The target is an XRE family transcriptional regulator from Abiotrophia, or possibly one domain of it. Its binding site spans helices and loops, mixing hydrophobic side chains with polar and acidic ones.

Target sequence: MFVENDYILRQIKQIIRNLASLTNLQTVFDLLSDTINVQDEATVLKVTNAYYAELIRIKLQSKDSEYMERLSHNSGLPLHALNKMVSGEEMLNKEQVELLKAYFGD

The binder is a nanobody of 115 residues, with this starting sequence: QLQLVESGGGLVQAGGSMRLSCAASRNISSYGTGWHRQAPGKQRELVAKIVFEIIFYADSVKGRFTISRDNTKNTVYLQMNSLKVEDTAVYYCAAFDSSTLKKYWGQGTQVTVSS

In silico complex, binder last:
């Protein structure tokens, strides 16, 4: 599980809960910039995946049973890839993450 | 490229106050900005930073130091009160561009606290 026992995931969850609607990907990196190695592409990818996975999990707490299907359609990402990312089973790669960034306006 | 220039350092007696300024060459409202310090023989450490509306302080300076930012002047400030000898260090202004993941540093200003 790439994100569930990660110290970085705990920090991201705190950021999202404290800032709610003010949170975006840039804010997450600004807040973590002195804690993580922002020059390490693997770390950057891991943080980005953890942020979007948590953001999507929070949105799934609503009663919108079609959210994932709309996200898949509008982002251009396969539904199975999104489901694996949200479950923590497998990260999206760099190219796939760029599609989420475009969708969320980050 | 972003340029940062610190000013306001110098010699101050313990218990005194000092205000550091960091002038940026362009608008910094979208940057995470802050102050780090490096004492002789020690690693550089975060002192305070502002990210959007969020302010952070190192435990060693909480209640004594205040960071602020004036976006109309492209300037970040560090008000340092109740200064201690252990606050003696070179203080560096830093700015972080999260869109490019690049960090910018000033050249530093010396703060010396005498007993």
């Amino acid at each position: 599980m790439f994100v569930e026992n990660d110290y970085i995931l705990r920090q991201i969850k705190q950021i999202i809960r404290n800032l709610a609607s003010l949170t975006n990907l840039q804010t997450v990196f600004d807040l973590l910039s002195d804690t993580i190695n922002v020059q390490d592409e693997a770390t950057v990818l891991k943080v980005t995946n953890a942020y979007y996975a948590e953001l999507i999990r929070i949105k799934l707490q609503s009663k919108d049973s079609e959210y994932m299907e709309r996200l898949s359609h509008n982002s251009g990402l396969p539904l199975h890839a999104l489901n694996k990312m949200v479950s923590g089973e497998e990260m999206l790669n760099k190219e796939q993450v760029e599609l989420l960034k475009a969708y969320f306006g980050d | 490229q972003l340029q940062l220039v610190e000013s306001g350092g110098g010699l101050v007696q313990a218990g005194g106050s000092m205000r550091l300024s960091c002038a940026a060459s362009r608008n910094i409202s979208s940057y995470g900005t802050g102050w780090h310090r490096q004492a002789p023989g020690k690693q550089r450490e975060l002192v305070a930073k502002i990210v959007f509306e969020i302010i952070f302080y190192a435990d060693s300076v909480k209640g004594r130091f205040t960071i602020s930012r004036d976006n109309t002047k492209n300037t970040v400030y560090l008000q340092m009160n109740s200064l201690k000898v252990e606050d003696t260090a070179v203080y560096y202004c830093a700015a972080f561009d999260s869109s490019t993941l690049k960090k910018y540093w000033g050249q530093g200003t010396q703060v010396t606290v005498s007993s």

All structures and binding outcomes here are computed predictions, not assay results. Numbering runs sequentially along each chain and follows no antibody scheme.

In the starting model, the binder's His36, Lys49 and Lys103 converge on target Asp34. From CDR2, Val51, Phe52, Ile54 and Phe56 cover a patch that includes target Leu19, Leu22 and Leu31. From CDR3, Phe96 and Leu101 lie against target Phe29 and its surroundings, while Ser98 rests on target Gln26.

## Round 1: K49R

K49R is predicted to weaken binding relative to the starting design. In CDR2, Lys49 forms a salt bridge with target Asp34 and hydrogen bonds to the backbone of target Asp30 and Leu31. The arginine variant cannot be placed reliably on the target. Arginine keeps the charge, but its broader tip may fit these partners poorly. Lys49 stays.

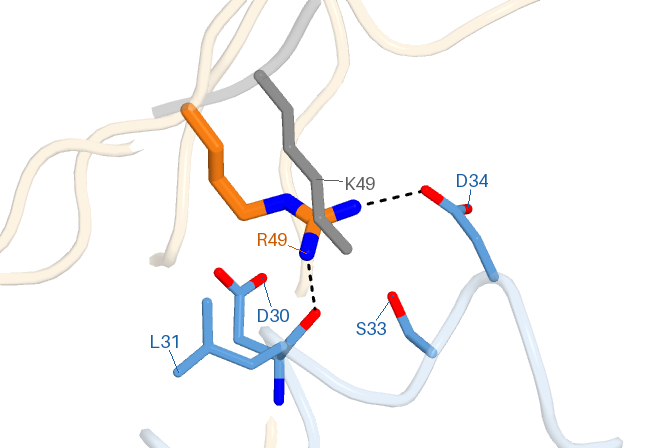
K49R, with the old side chain in gray, the new one in orange, and target Asp30, Leu31, Ser33 and Asp34 in blue. Here and below, any dashes link polar atoms that lie close in one sampled model; only those that persist from model to model count as bonds in the text.

## Round 2: F96Y

For the F96Y variant, predicted affinity declines. Phe96 in CDR3 nestles against target Phe29, Asp30, Ser33 and Val38. Tyrosine adds only a hydroxyl, which could crowd this spot or be buried without a partner, though the modelled complex is too uncertain to tell. Phenylalanine is retained.

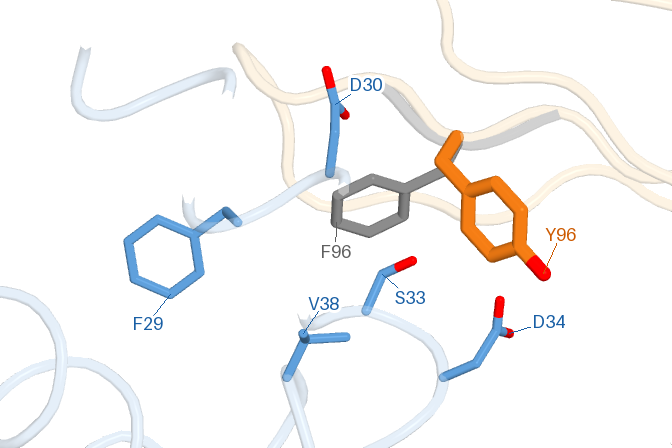
F96Y, overlaid on the earlier pose, with target Phe29, Asp30, Ser33 and Val38.

## Round 3: G32L

G32L is expected to loosen the binder's hold on the target. Gly32 in CDR1 only grazes target Asp30, and no dependable pose emerges with leucine. A bulky hydrocarbon plausibly suits neither the available space nor the nearby carboxylate. The substitution is dropped.

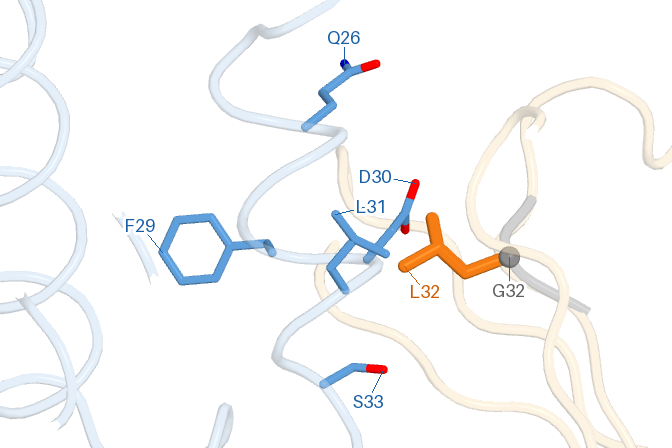
G32L, overlaid on the earlier pose, with target Gln26, Phe29, Asp30, Leu31 and Ser33.

## Round 4: G32D

If G32D is tested, it is predicted to come out behind the starting design. Where the binder's glycine brushes target Asp30, aspartate would bring another negative charge. Repulsion is a reasonable inference, although the variant's contacts are unresolved. The starting design stands.

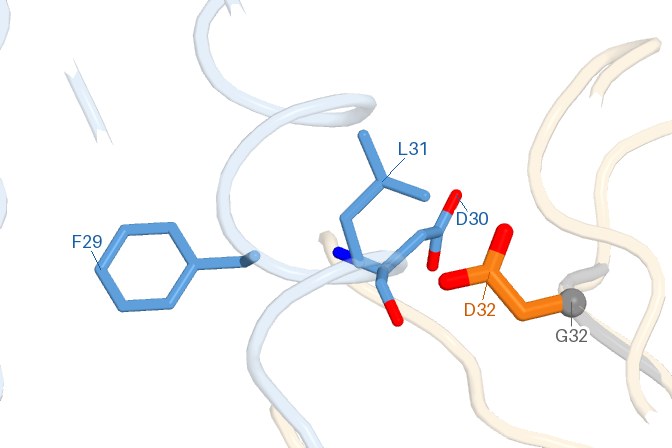
G32D, overlaid on the earlier pose, with target Phe29, Asp30 and Leu31.

## Round 5: F96I+K103R

For this binder, F96I+K103R hinders predicted binding. Both substitutions lie in CDR3: one removes the ring lying against target Phe29, Asp30, Ser33 and Val38, and the other reshapes the positive group paired with target Asp34. With simultaneous changes and no trustworthy pose, the loss cannot be assigned to either. Neither is kept.

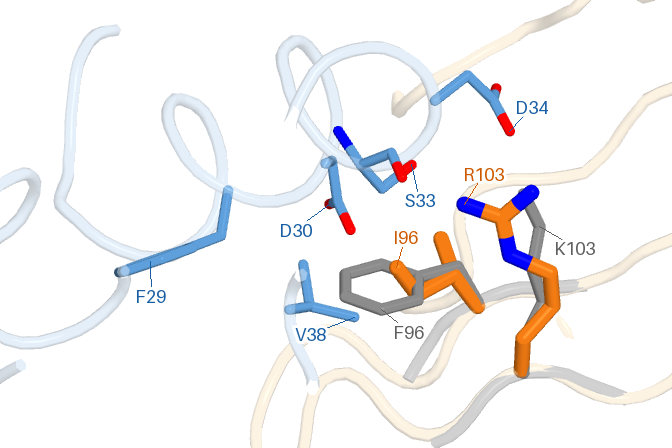
F96I+K103R, overlaid on the earlier pose, with target Phe29, Asp30, Ser33, Asp34 and Val38.

## Round 6: V51I+F96I

Variant V51I+F96I shows a computed loss in affinity and is set aside. Val51 in CDR2 sits against target Asp30 and Leu31, and isoleucine lengthens it by a carbon. The new contacts are uncertain. Losing the binder's Phe96 ring is common to this round and the previous one, which makes it a suspect, but neither round isolates it.

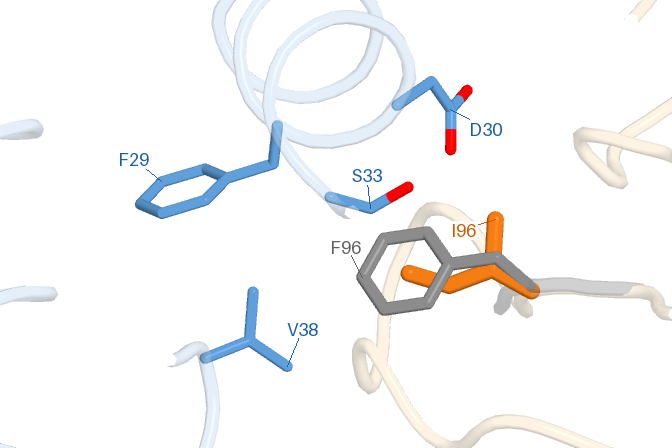
F96I, overlaid on the earlier pose, with target Phe29, Asp30, Ser33 and Val38.

## Round 7: F52K

F52K is predicted to improve binding relative to the starting design. Phe52 in CDR2 leans on target Leu22, whereas lysine forms a hydrogen bond to target Thr27. A flexible, polar side chain may suit this part of the site better, and its positive charge could complement the acidic target. This variant becomes the best design so far.

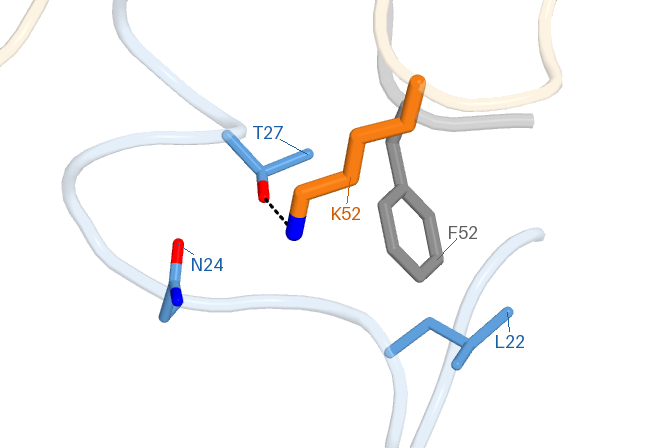
F52K with target Leu22, Asn24 and Thr27.

## Round 8: K49E

For the K49E variant, predicted affinity declines sharply. In the best design so far, Lys49 bonds to target Ser33 as well as to Asp34 and the backbone of Asp30 and Leu31. Glutamate yields no credible pose. It cannot donate those hydrogen bonds and would probably repel Asp34. Together with K49R, this suggests that both charge and shape matter, and Lys49 stays.

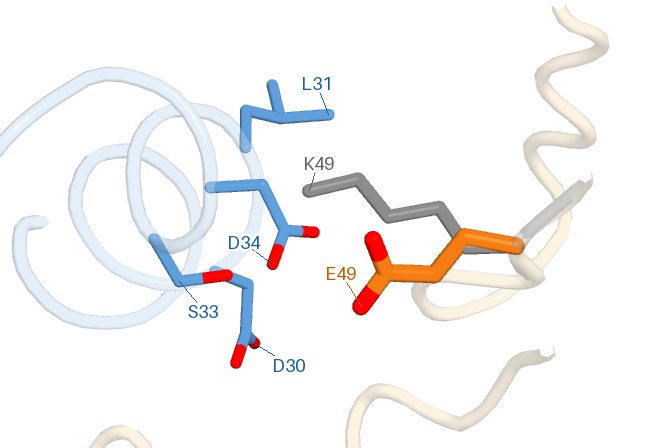
K49E, overlaid on the earlier pose, with target Asp30, Leu31, Ser33 and Asp34.

## Round 9: G32S

G32S is expected to tighten the binder's hold compared with the best design so far. Glycine hardly reaches target Asp30, but serine packs against it and donates a hydrogen bond. The binder's Ser98 also gains a hydrogen bond to Asp30, while its Lys49 loses the one to the backbone of target Leu31. Unlike leucine or aspartate, serine is a small, neutral donor, which probably explains the difference. G32S is carried forward with F52K.

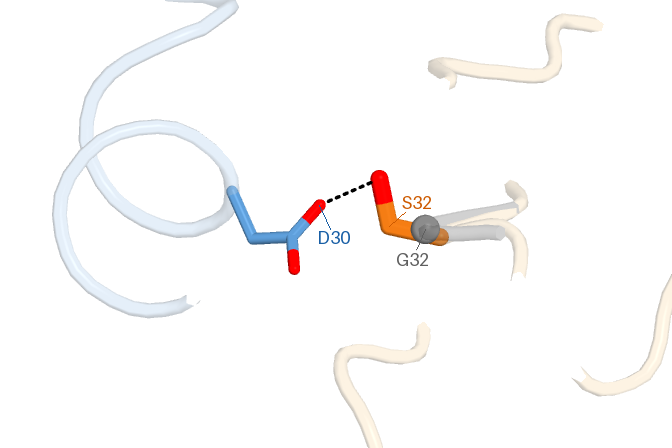
G32S with target Asp30.

## Round 10: F96V

In a test, F96V would be expected to trail the best design so far. Valine gives up the ring's contacts with target Phe29, Asp30, Ser33 and Val38, touching Asp34 instead as the binder shifts. Contacts appear elsewhere, including with target Tyr7 and Gln14, but the binder's Lys52 lets go of target Thr27, and its Val51 and Ser98 lose packing. The ring seems to help seat the whole interface, and it is retained.

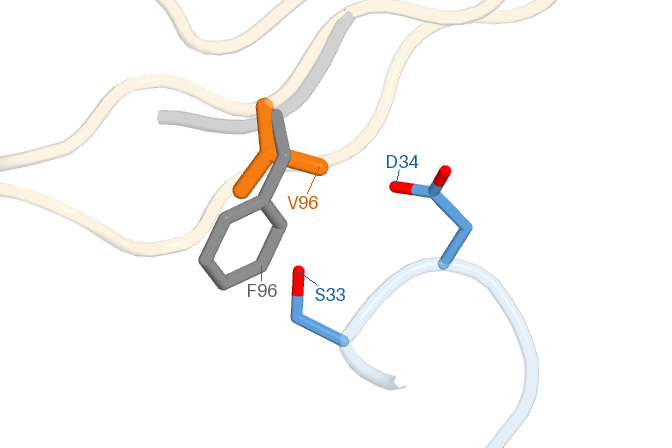
F96V, with the earlier binder overlaid on the new pose, beside target Ser33 and Asp34.

## Round 11: L101W

For this binder, L101W greatly hinders predicted binding. Leu101 in CDR3 fits against target Phe29 and Val44, and its backbone bonds to target Gln39. Tryptophan lies against Val38 and Gln39 instead, and the pose moves. The binder's Lys103 trades its salt bridge with target Asp34 for a bond to the backbone of target Ile36, while its Phe96 and Ser98 lose contacts. The large indole may not fit where leucine does, so Leu101 stays.

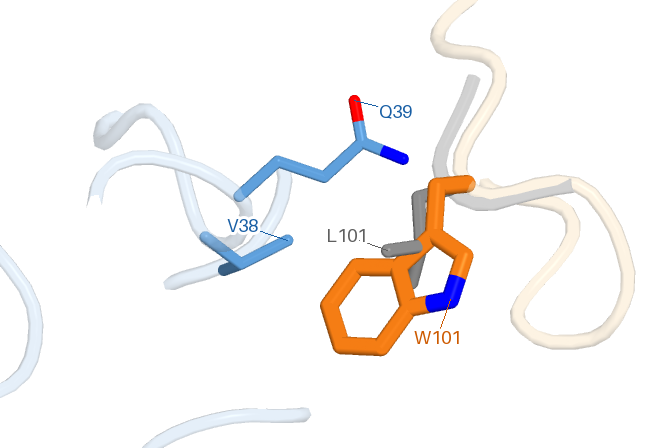
L101W, with the earlier binder overlaid on the new pose, beside target Val38 and Gln39.

## Round 12: F56I+S99T

Variant F56I+S99T shows a computed gain in affinity. In CDR2, Phe56 presses on target Leu31, which isoleucine only skims. In CDR3, serine and threonine at position 99 both make marginal contact with target Gln26. The binder's Lys49 regains its bond to the backbone of target Leu31, but contacts at the substituted positions do not explain the gain, and neither change can take sole credit. Both join the best design so far.

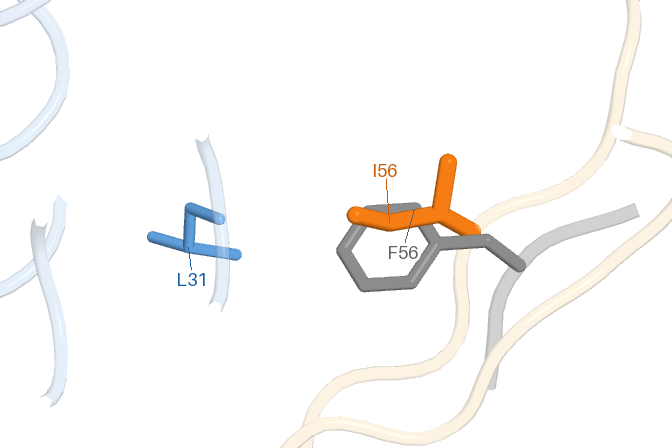
F56I with target Leu31.

## Round 13: L101Y+K103L

L101Y+K103L is predicted to weaken binding severely relative to the best design so far. Tyrosine preserves the contacts of Leu101 with target Phe29, Val44 and Gln39. Leucine at 103, however, forfeits lysine's salt bridge to target Asp34 and its contacts with Ser33, and merely brushes Gln39. The binder's Ser32 also loses its bond to target Asp30. The missing polar contacts probably contribute, but this round cannot separate the substitutions. Both are dropped.

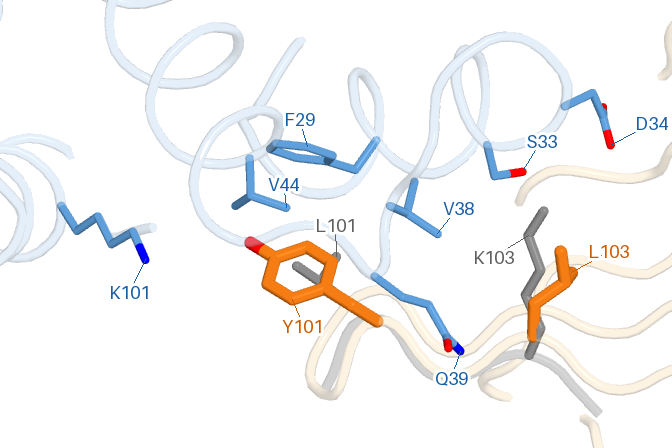
L101Y+K103L with target Phe29, Ser33, Asp34, Val38, Gln39 and Val44.

## Round 14: K103L

For K103L alone, predicted affinity declines. Lysine engages target Ser33 and Asp34, whereas leucine finds no lasting partner, and new packing of the binder's Leu46 against Asp34 apparently cannot compensate. The decline is smaller than in the previous round, suggesting that L101Y adds a cost in that pair despite its preserved contacts. Lys103 stays.

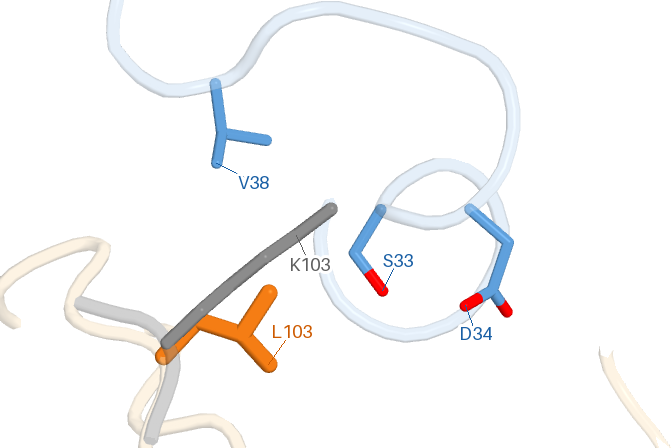
K103L with target Ser33, Asp34 and Val38.

## Round 15: V51I+T99K

V51I+T99K is expected to leave the binder's hold about as it was. Ile51 touches target Asp30 and Leu31 as valine does, and Lys99 makes fuller contact with target Gln26 than threonine. Meanwhile, the binder's Lys49, Lys52 and Ser98 lose hydrogen bonds to target Leu31, Thr27 and Asp30, respectively. The gains and losses may cancel, and the pair is not carried forward.

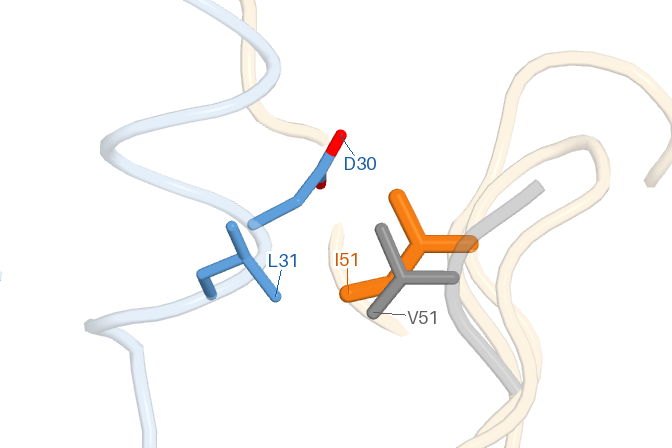
V51I with target Asp30 and Leu31.

## Round 16: F96S

If F96S is tested, it is predicted to fall far behind the best design so far. The ring's packing against target Phe29, Asp30, Ser33 and Val38 shrinks to a faint touch on Asp30. Other contacts rearrange: the binder's Lys49 gains a salt bridge to Asp30, while its Ser98 loses a hydrogen bond there. Serine probably leaves a gap that these adjustments cannot fill. Phe96 is retained.

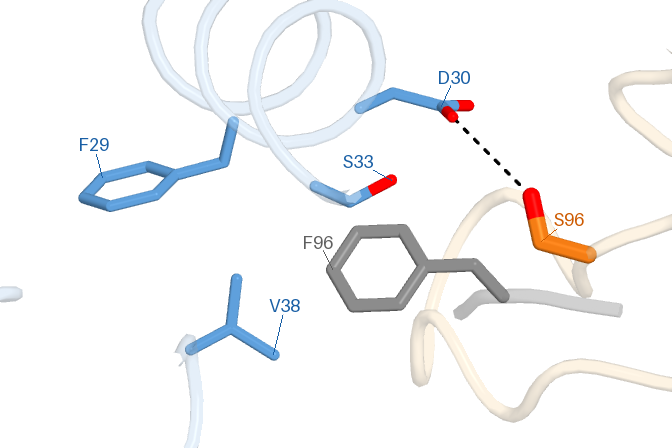
F96S with target Phe29, Asp30, Ser33 and Val38.

## The best design and what the target favors

The best design overall carries G32S+F52K+F56I+S99T. It is predicted to bind far better than the start, and its interface is modelled with moderate confidence.

Final sequence: QLQLVESGGGLVQAGGSMRLSCAASRNISSYSTGWHRQAPGKQRELVAKIVKEIIIYADSVKGRFTISRDNTKNTVYLQMNSLKVEDTAVYYCAAFDSTTLKKYWGQGTQVTVSS

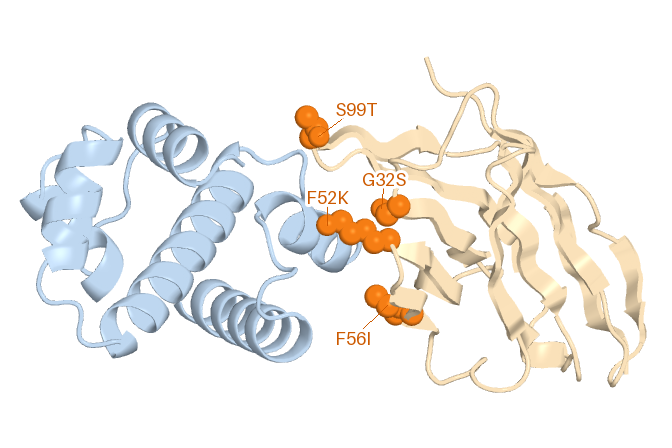
The whole final complex, with the target in pale blue, the binder in pale orange and the side chains that differ from the start as orange spheres.

The predictions favor a binder that meets the target's Asp30 and Asp34 with hydrogen bond donors and positive charge. That means lysines at binder positions 49 and 103, and a small, neutral serine at 32. At binder position 52, a lysine reaching target Thr27 is preferred to phenylalanine.

Around target Phe29, shape appears decisive: binder position 96 does best with phenylalanine and 101 with leucine. Binder positions 51, 56 and 99 seem more tolerant, though they change only in paired substitutions.

The predictions argue against acidic side chains at binder positions 32 and 49, extra bulk at 32, 49 or 101, a hydrophobic replacement for Lys103, and either shrinking Phe96 or adding a hydroxyl to its ring.